Biochemist: The target is an ORF6C domain-containing protein from Paenibacillus, or possibly one domain of it: MSSQVVPQDRESLLILIQKKDEQIDSLQKRVICPRKYQDNLQAKGKNHIGKWATLAGESGYTVNRRRAITRMWGDYKKHFGGLRSYRDTLEIHYEDALHWIDAWSMPSYLMDTPTLE

The starting minibinder is: YEFDLDEFAREYGDDEESLKYIYKQYGAKALVRYFGASFNYSKKEAKIDLRWFKKELKEEEKAKRKKQ

The predicted pose of the binder on its target:
């Protein structure tokens, strides 16, 4: 069991506050996105690939959506420090993650043509 | 409690080798559920992509035999 002595002088209290602030910051950097945010990332990725597949179809190409989303999440995981899954995205990175997905571009080899077998 | 597909998707990295493993070890139904959990596919979308996945797997196996 821990016991805690609360300092009485001003300088010691300010040091304690600073240490507690540092502990809070460290813990916040380790919090993964809540389920709702994870589900939003999943939907964002599916929709983004869907937009690319639609644009490709308008130009006569076919997109294998599974290969495309697998590639996107592979790139995503590398970008965010080697995650095992996009579901492990830190909450502090959530907004950056949404923007990253919007900026991801479909590589041409994922748009099938009759000449790509 | 029901099998937690979100934790299953988190355990597997959604690369092609993980998809092959799921298919081989747990079957087509499990892979279809995995597609829903990892890619937010409807069941119809997942079954269509399963058909593509099987075709790709056959083509890959054919290519390996040609190398021999």
């Amino acid at each position: 069991m821990s016991s805690q002595v609360v300092p009485q002088d001003r300088e010691s209290l300010l040091i304690l506050i600073q240490k507690k602030d540092e502990q809070i910051d460290s813990l916040q950097k380790r919090v993964i996105c809540p389920r709702k945010y994870q589900d939003n990332l999943q939907a964002k990725g599916k929709n983004h690939i869907g937009k690319w597949a639609t644009l490709a179809g308008e130009s006569g190409y076919t997109v294998n959506r599974r290969r495309a989303i697998t590639r996107m999440w592979g790139d995503y995981k590398k970008h965010f420090g080697g995650l095992r899954s996009y579901r492990d995205t830190l909450e502090i990175h959530y907004e950056d993650a949404l923007h990253w997905i919007d900026a991801w571009s479909m590589p041409s080899y994922l748009m099938d043509t009759p000449t790509l077998e | 409690y029901e099998f937690d597909l979100d934790e299953f998707a988190r355990e597997y990295g959604d690369d092609e080798e993980s998809l092959k493993y799921i298919y081989k070890q747990y079957g087509a139904k499990a892979l279809v559920r995995y597609f829903g959990a990892s890619f937010n596919y409807s069941k119809k979308e997942a079954k269509i992509d399963l058909r593509w996945f099987k075709k790709e797997l056959k083509e890959e196996e054919k290519a390996k035999r040609k190398k021999q």

Structural biologist: Every structure and outcome here is a computed prediction, not a laboratory measurement.

Biochemist: What do R10W, F39Y and S42Y do to the binder?

Structural biologist: Predicted binding is reduced, so the starting design remains the parent sequence. Neither version settles reliably on the target, leaving no contacts to explain the difference.

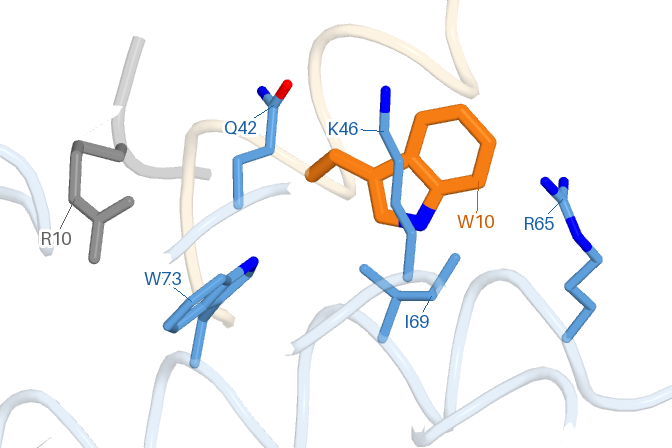
R10W near target Gln42, Lys46, Arg65, Ile69 and Trp73, with the old binder overlaid on the new pose (old side chain gray, new orange, target blue). The close-ups each come from a single predicted structure, whose polar contacts are dashed; the discussion ignores those that don't recur across predictions.

Biochemist: And D14E with Y21F?

Structural biologist: Predicted affinity is much higher, and this becomes the parent sequence. A defined pose appears, with binder loop residue Glu14 forming a salt bridge to target Lys46, hydrogen bonding to Gln42 and Trp73, and resting against Gln42 and Ile69. Glutamate's extra reach may help, but Phe21, in helix 2, could contribute despite making no consistent target contact.

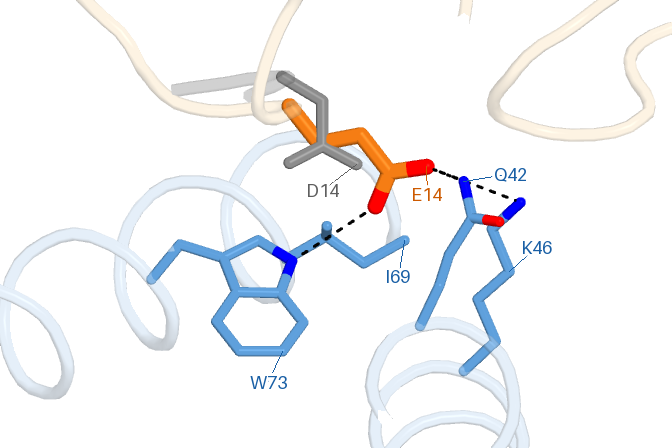
D14E with target Gln42, Lys46, Ile69 and Trp73, the old binder overlaid on the new pose.

Biochemist: How about F35R, E45G and E56S?

Structural biologist: They are predicted to be strongly deleterious, and the defined pose is lost. In the parent sequence, helix 3's Phe35 lies against target Arg66, while in helix 4 Glu45 touches target Thr62 and Glu56 pairs with Arg66 and Arg67. Adding arginine and removing acids plausibly suits this basic surface poorly.

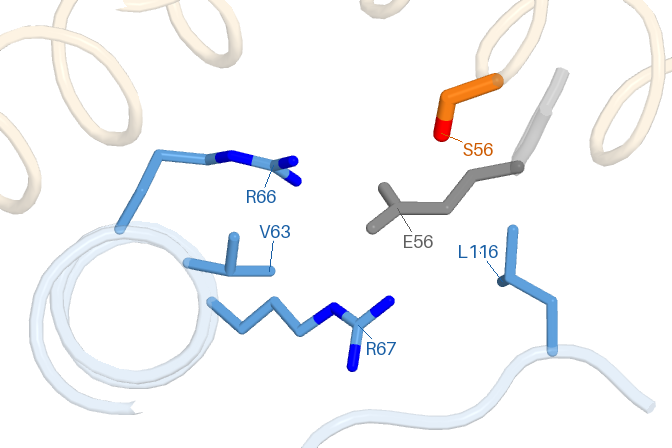
E56S near target Val63, Arg66, Arg67 and Leu116, the variant overlaid on the earlier pose.

Biochemist: What happens with S38E, F39W and Y41Q?

Structural biologist: Predicted binding is greatly reduced, again with no reliable pose. In the parent sequence, Ser38 and Phe39 make backbone hydrogen bonds to target Lys46 and Arg65, respectively. The Phe39 ring meets target Arg66 and Ile69, and binder Tyr41 bonds to the backbone of Thr62 and Arg66. Bulkier residues at 38 and 39 may crowd this close fit.

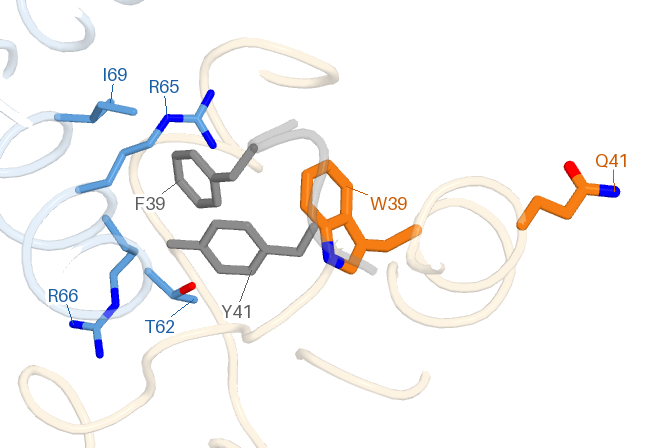
F39W and Y41Q near target Thr62, Arg65, Arg66 and Ile69, the variant overlaid on the earlier pose.

Biochemist: And N40G with R51M?

Structural biologist: The pair is expected to enhance affinity and is carried forward. Binder Asn40 only grazes target Arg65, whereas Gly40 makes a backbone hydrogen bond to Lys46, perhaps because glycine lets the loop bend more freely. Neither residue at binder position 51 holds a target contact. The pose also shifts: binder Glu14 trades target Gln42 for Ser85, and target Arg35 gains a salt bridge with binder Asp6 while escaping the like charge of binder Arg10.

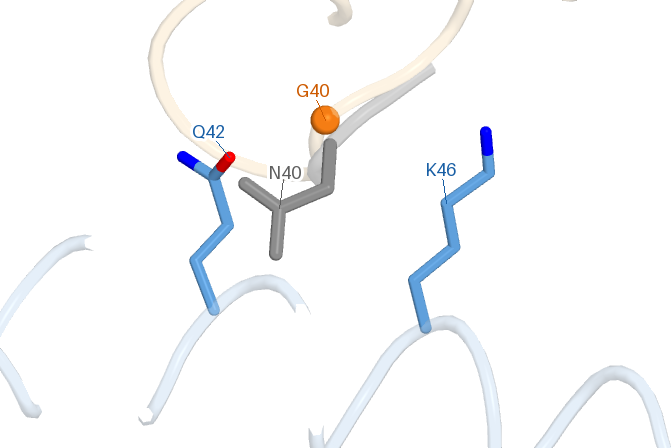
N40G with target Gln42 and Lys46, the old binder overlaid on the new pose.

Biochemist: What about S38A and D49E?

Structural biologist: Predicted affinity is lower, so neither is kept. Binder residue 38 retains its backbone bond to target Tyr86 but loses that to Gln42. In helix 4, residue 49 switches its salt bridge from target Arg65 to Arg66, and binder Tyr41 and Glu45 also lose contacts with Arg65. That loosening may be the cost.

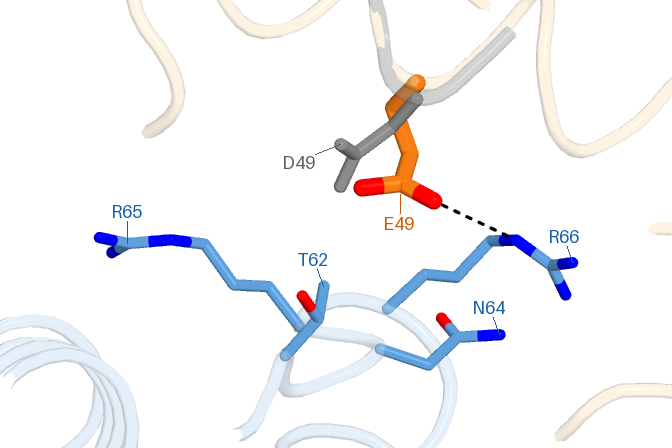
D49E with target Thr62, Asn64, Arg65 and Arg66.

Biochemist: Suppose S38A comes with L19Q and Y41F?

Structural biologist: Predicted binding is improved, and all three enter the parent sequence. In helix 2, Gln19 hydrogen bonds to target Arg66 and Thr70, where Leu19 merely leans on Arg66. Binder Phe41 extends the tyrosine's contact with target Arg65 to Lys46 and Ile69, which suggests a good fit against their nonpolar carbons. This time Ala38 keeps both backbone bonds.

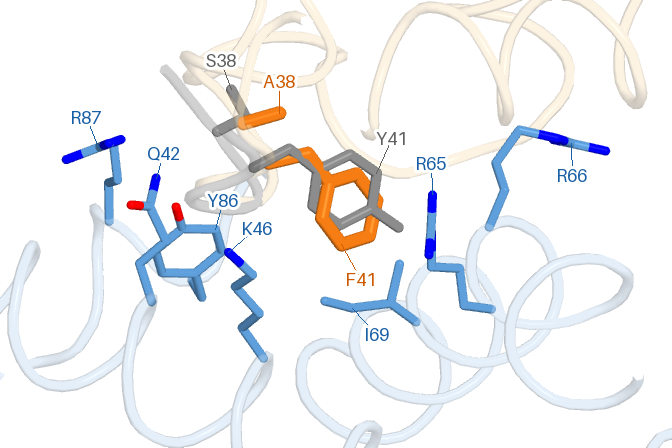
Y41F and S38A with target Gln42, Lys46, Arg65, Arg66, Ile69, Tyr86 and Arg87.

Biochemist: How do E14L, Q19E and S42T fare?

Structural biologist: They are expected to reduce affinity sharply. Binder Leu14 touches target Thr70 and Trp73 but cannot make glutamate's salt bridge, by now with Lys77, or its hydrogen bond to Ser85. Binder Glu19 pairs with target Arg66 and Arg67 but loses the Thr70 bond, and Thr42, like serine, only brushes target Lys46. I suspect position 14, though it is not changed alone.

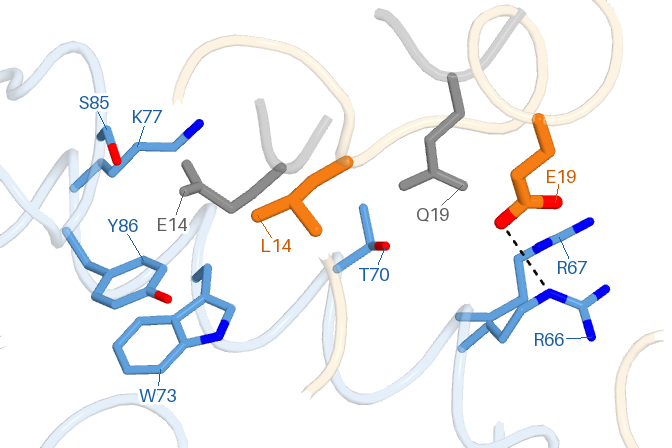
E14L and Q19E with target Arg66, Arg67, Thr70, Trp73, Lys77, Ser85 and Tyr86.

Biochemist: And F39Y with F53Y?

Structural biologist: Predicted binding is essentially unchanged, so the parent sequence stays. Binder Tyr39 keeps the ring against target Ile69 and Trp73 and adds a hydrogen bond to Thr70. In helix 4, either ring at 53 rests on target Arg66. The new bond may only repay the cost of taking a hydroxyl out of water.

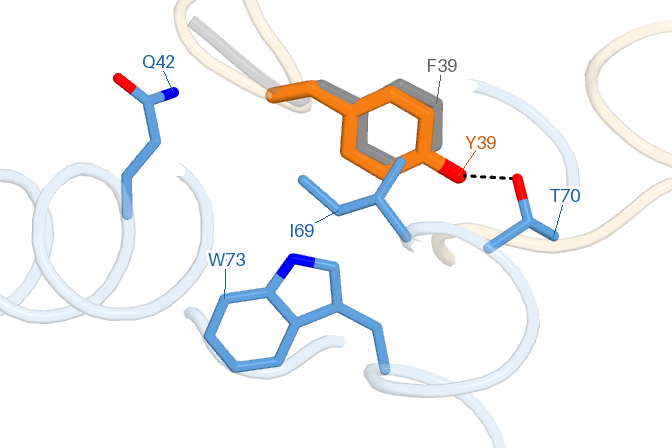
F39Y with target Gln42, Ile69, Thr70 and Trp73.

Biochemist: What do A9I and E56Y do?

Structural biologist: They are predicted to be beneficial and join the parent sequence. In helix 1, Ala9 scarcely reaches target Ser85, while Ile9 sits against Arg87. Binder Tyr56 gives up glutamate's salt bridge to target Arg66, but hydrogen bonds to Asn64 and Arg67 and lies against Arg67 and Leu116. Both larger side chains plausibly bury more surface.

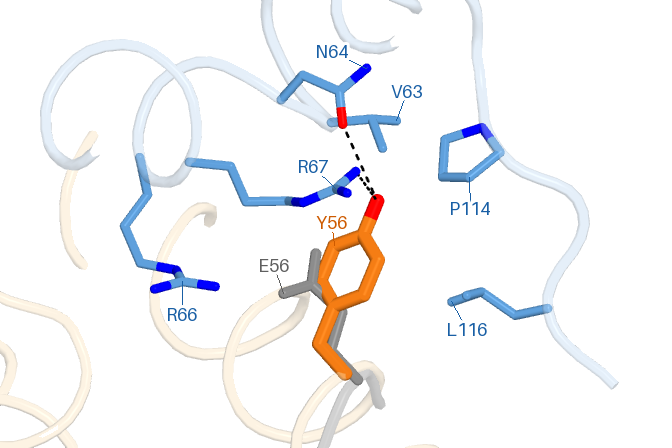
E56Y with target Val63, Asn64, Arg66, Arg67, Pro114 and Leu116.

Biochemist: And E14K with E16Q?

Structural biologist: Predicted affinity is far lower, and no dependable pose remains. In the parent sequence, Glu14 pairs with target Lys77 and nestles among Trp73, Ser85 and Tyr86, while helix 2's Glu16 pairs with target Arg66. Both acids disappear, and the binder's new lysine would probably repel Lys77.

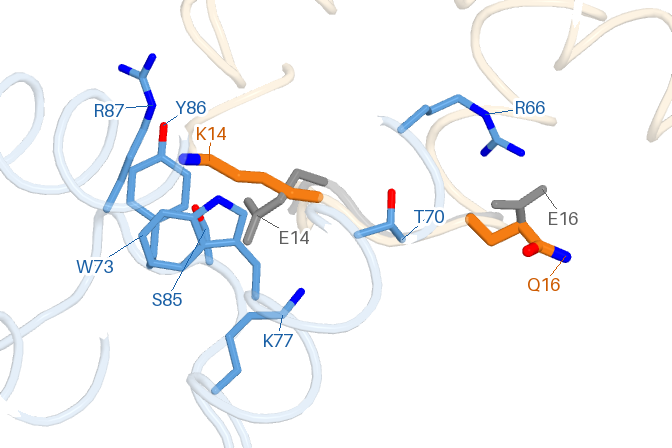
E14K and E16Q near target Arg66, Thr70, Trp73, Lys77, Ser85, Tyr86 and Arg87, the variant overlaid on the earlier pose.

Biochemist: What about F53L and K62R?

Structural biologist: They are predicted to be neutral and are not adopted. Binder Leu53 covers target Arg66 as phenylalanine does, so a ring seems unnecessary there. Position 62, further along helix 4, has no lasting target contact either way.

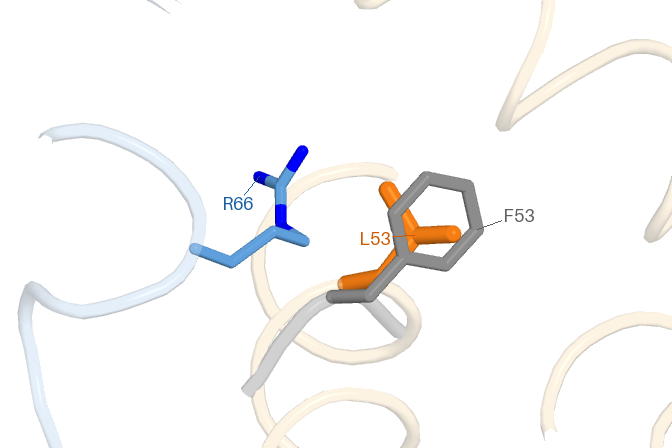
F53L with target Arg66.

Biochemist: And D49E paired with E59T?

Structural biologist: Predicted affinity is about the same, leaving the parent sequence in place. This time binder Glu49 preserves the salt bridge to target Arg65 and bonds to Arg66's backbone, so either acid appears workable. Binder Thr59 only skims target Leu116, which Glu59 lies against, at little apparent cost.

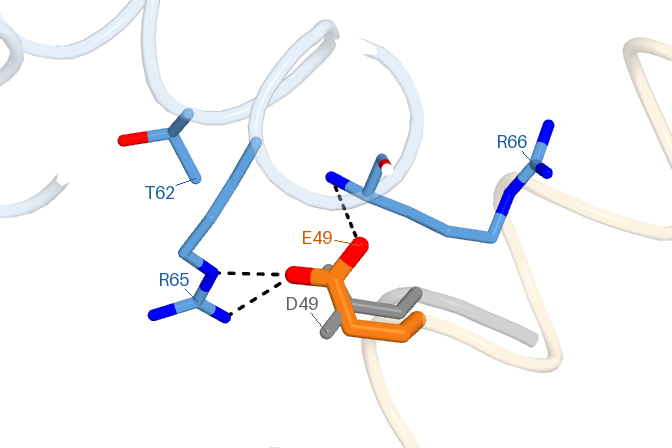
D49E with target Thr62, Arg65 and Arg66.

Biochemist: How about E16D and F41M?

Structural biologist: Predicted binding is effectively unchanged, and neither is kept. Binder Asp16 still pairs with target Arg66, and Met41 touches target Lys46, Arg65 and Ile69 just as phenylalanine does. Charge at 16 and nonpolar bulk at 41 seem to matter more than exact shape.

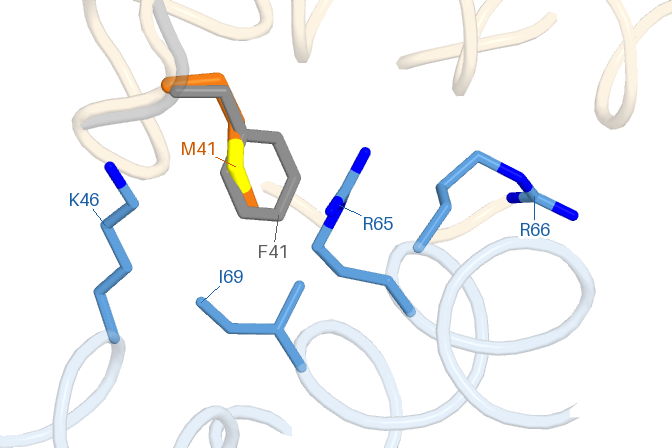
F41M with target Lys46, Arg65, Arg66 and Ile69.

Biochemist: What happens with A38T and F39Q?

Structural biologist: They are predicted to be deleterious. Binder Thr38 retains the backbone bonds. Binder Gln39 still touches target Ile69 but replaces ring contact with Trp73 by a hydrogen bond, probably a poor trade on a nonpolar patch. Binder Asp6 also loses its salt bridges to target Arg35 and Arg87.

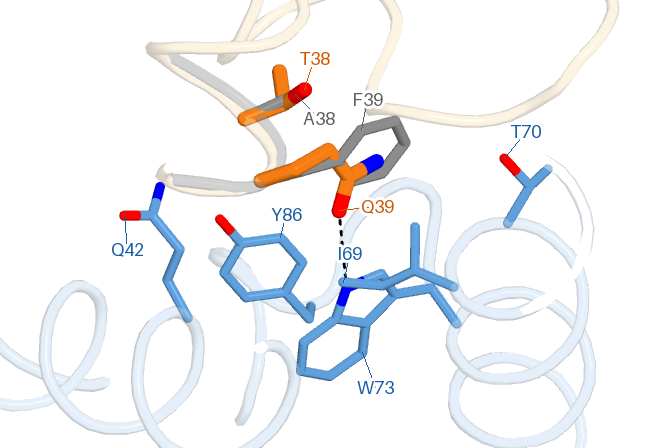
F39Q and A38T with target Gln42, Ile69, Thr70, Trp73 and Tyr86.

Biochemist: And I9K, Y12D and F39L?

Structural biologist: Predicted binding is reduced, so the parent sequence stands. In helix 1, Lys9 loses isoleucine's contact with target Arg87, Asp12 loses tyrosine's faint touch on Arg84, and Asp6's salt bridges go again. Binder Leu39 reaches target Ile69 but not Trp73, hinting that nonpolar character alone is insufficient there.

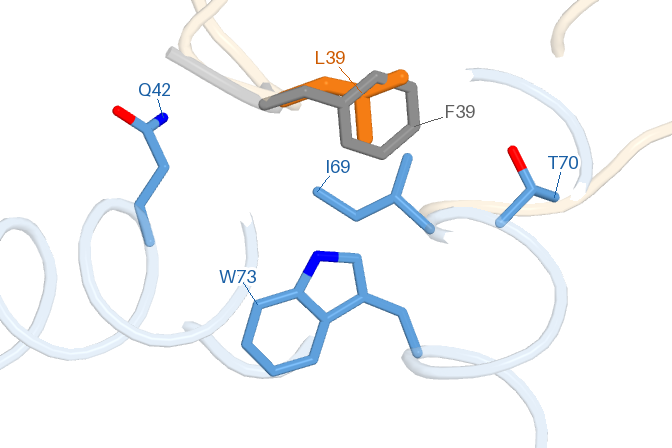
F39L with target Gln42, Ile69, Thr70 and Trp73.

Biochemist: Which design is best overall?

Structural biologist: The one carrying A9I, D14E, L19Q, Y21F, S38A, N40G, Y41F, R51M and E56Y. Its predicted binding is far better than the starting design's, with a confidently modelled interface: YEFDLDEFIREYGEDEESQKFIYKQYGAKALVRYFGAAFGFSKKEAKIDLMWFKKYLKEEEKAKRKKQ

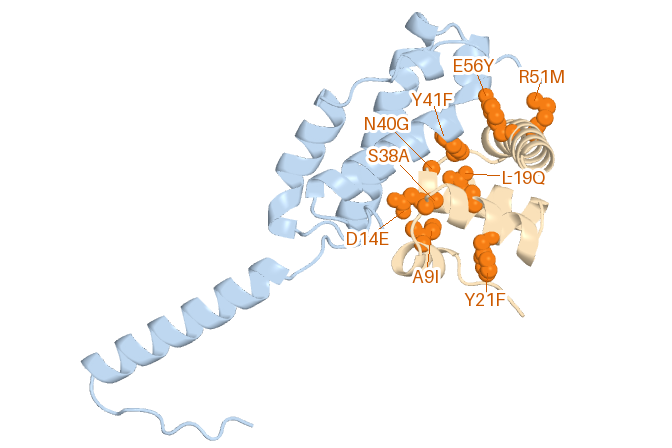
The final complex, with the target pale blue, the binder pale orange and side chains that differ from the start as orange spheres.

Biochemist: What does this target want from a binder?

Structural biologist: The predictions favor acids facing its basic surface, with nonpolar contacts between them, although grouped substitutions make individual credit uncertain. Binder Glu14 appears central, engaging target Lys77, Ser85 and Tyr86. Binder Asp6, Glu11 and Glu45 add salt bridges, and either acid serves at 16 and 49, opposite target Arg66 and Arg65.

Binder Ala37, Ala38 and Gly40 bring their backbone close to target Gln42. Position 39 suits phenylalanine or tyrosine against target Ile69 and Trp73, while 41 and 53 accept aromatic or aliphatic bulk. The favored design also has Ile9 on target Arg87, Gln19 bonding to Arg66 and Thr70, and Tyr56 between Arg67 and Leu116.

The predictions argue against losing the acid at binder position 14, adding positive charge at 9, 14 or 35, and putting leucine, glutamine or tryptophan at 39.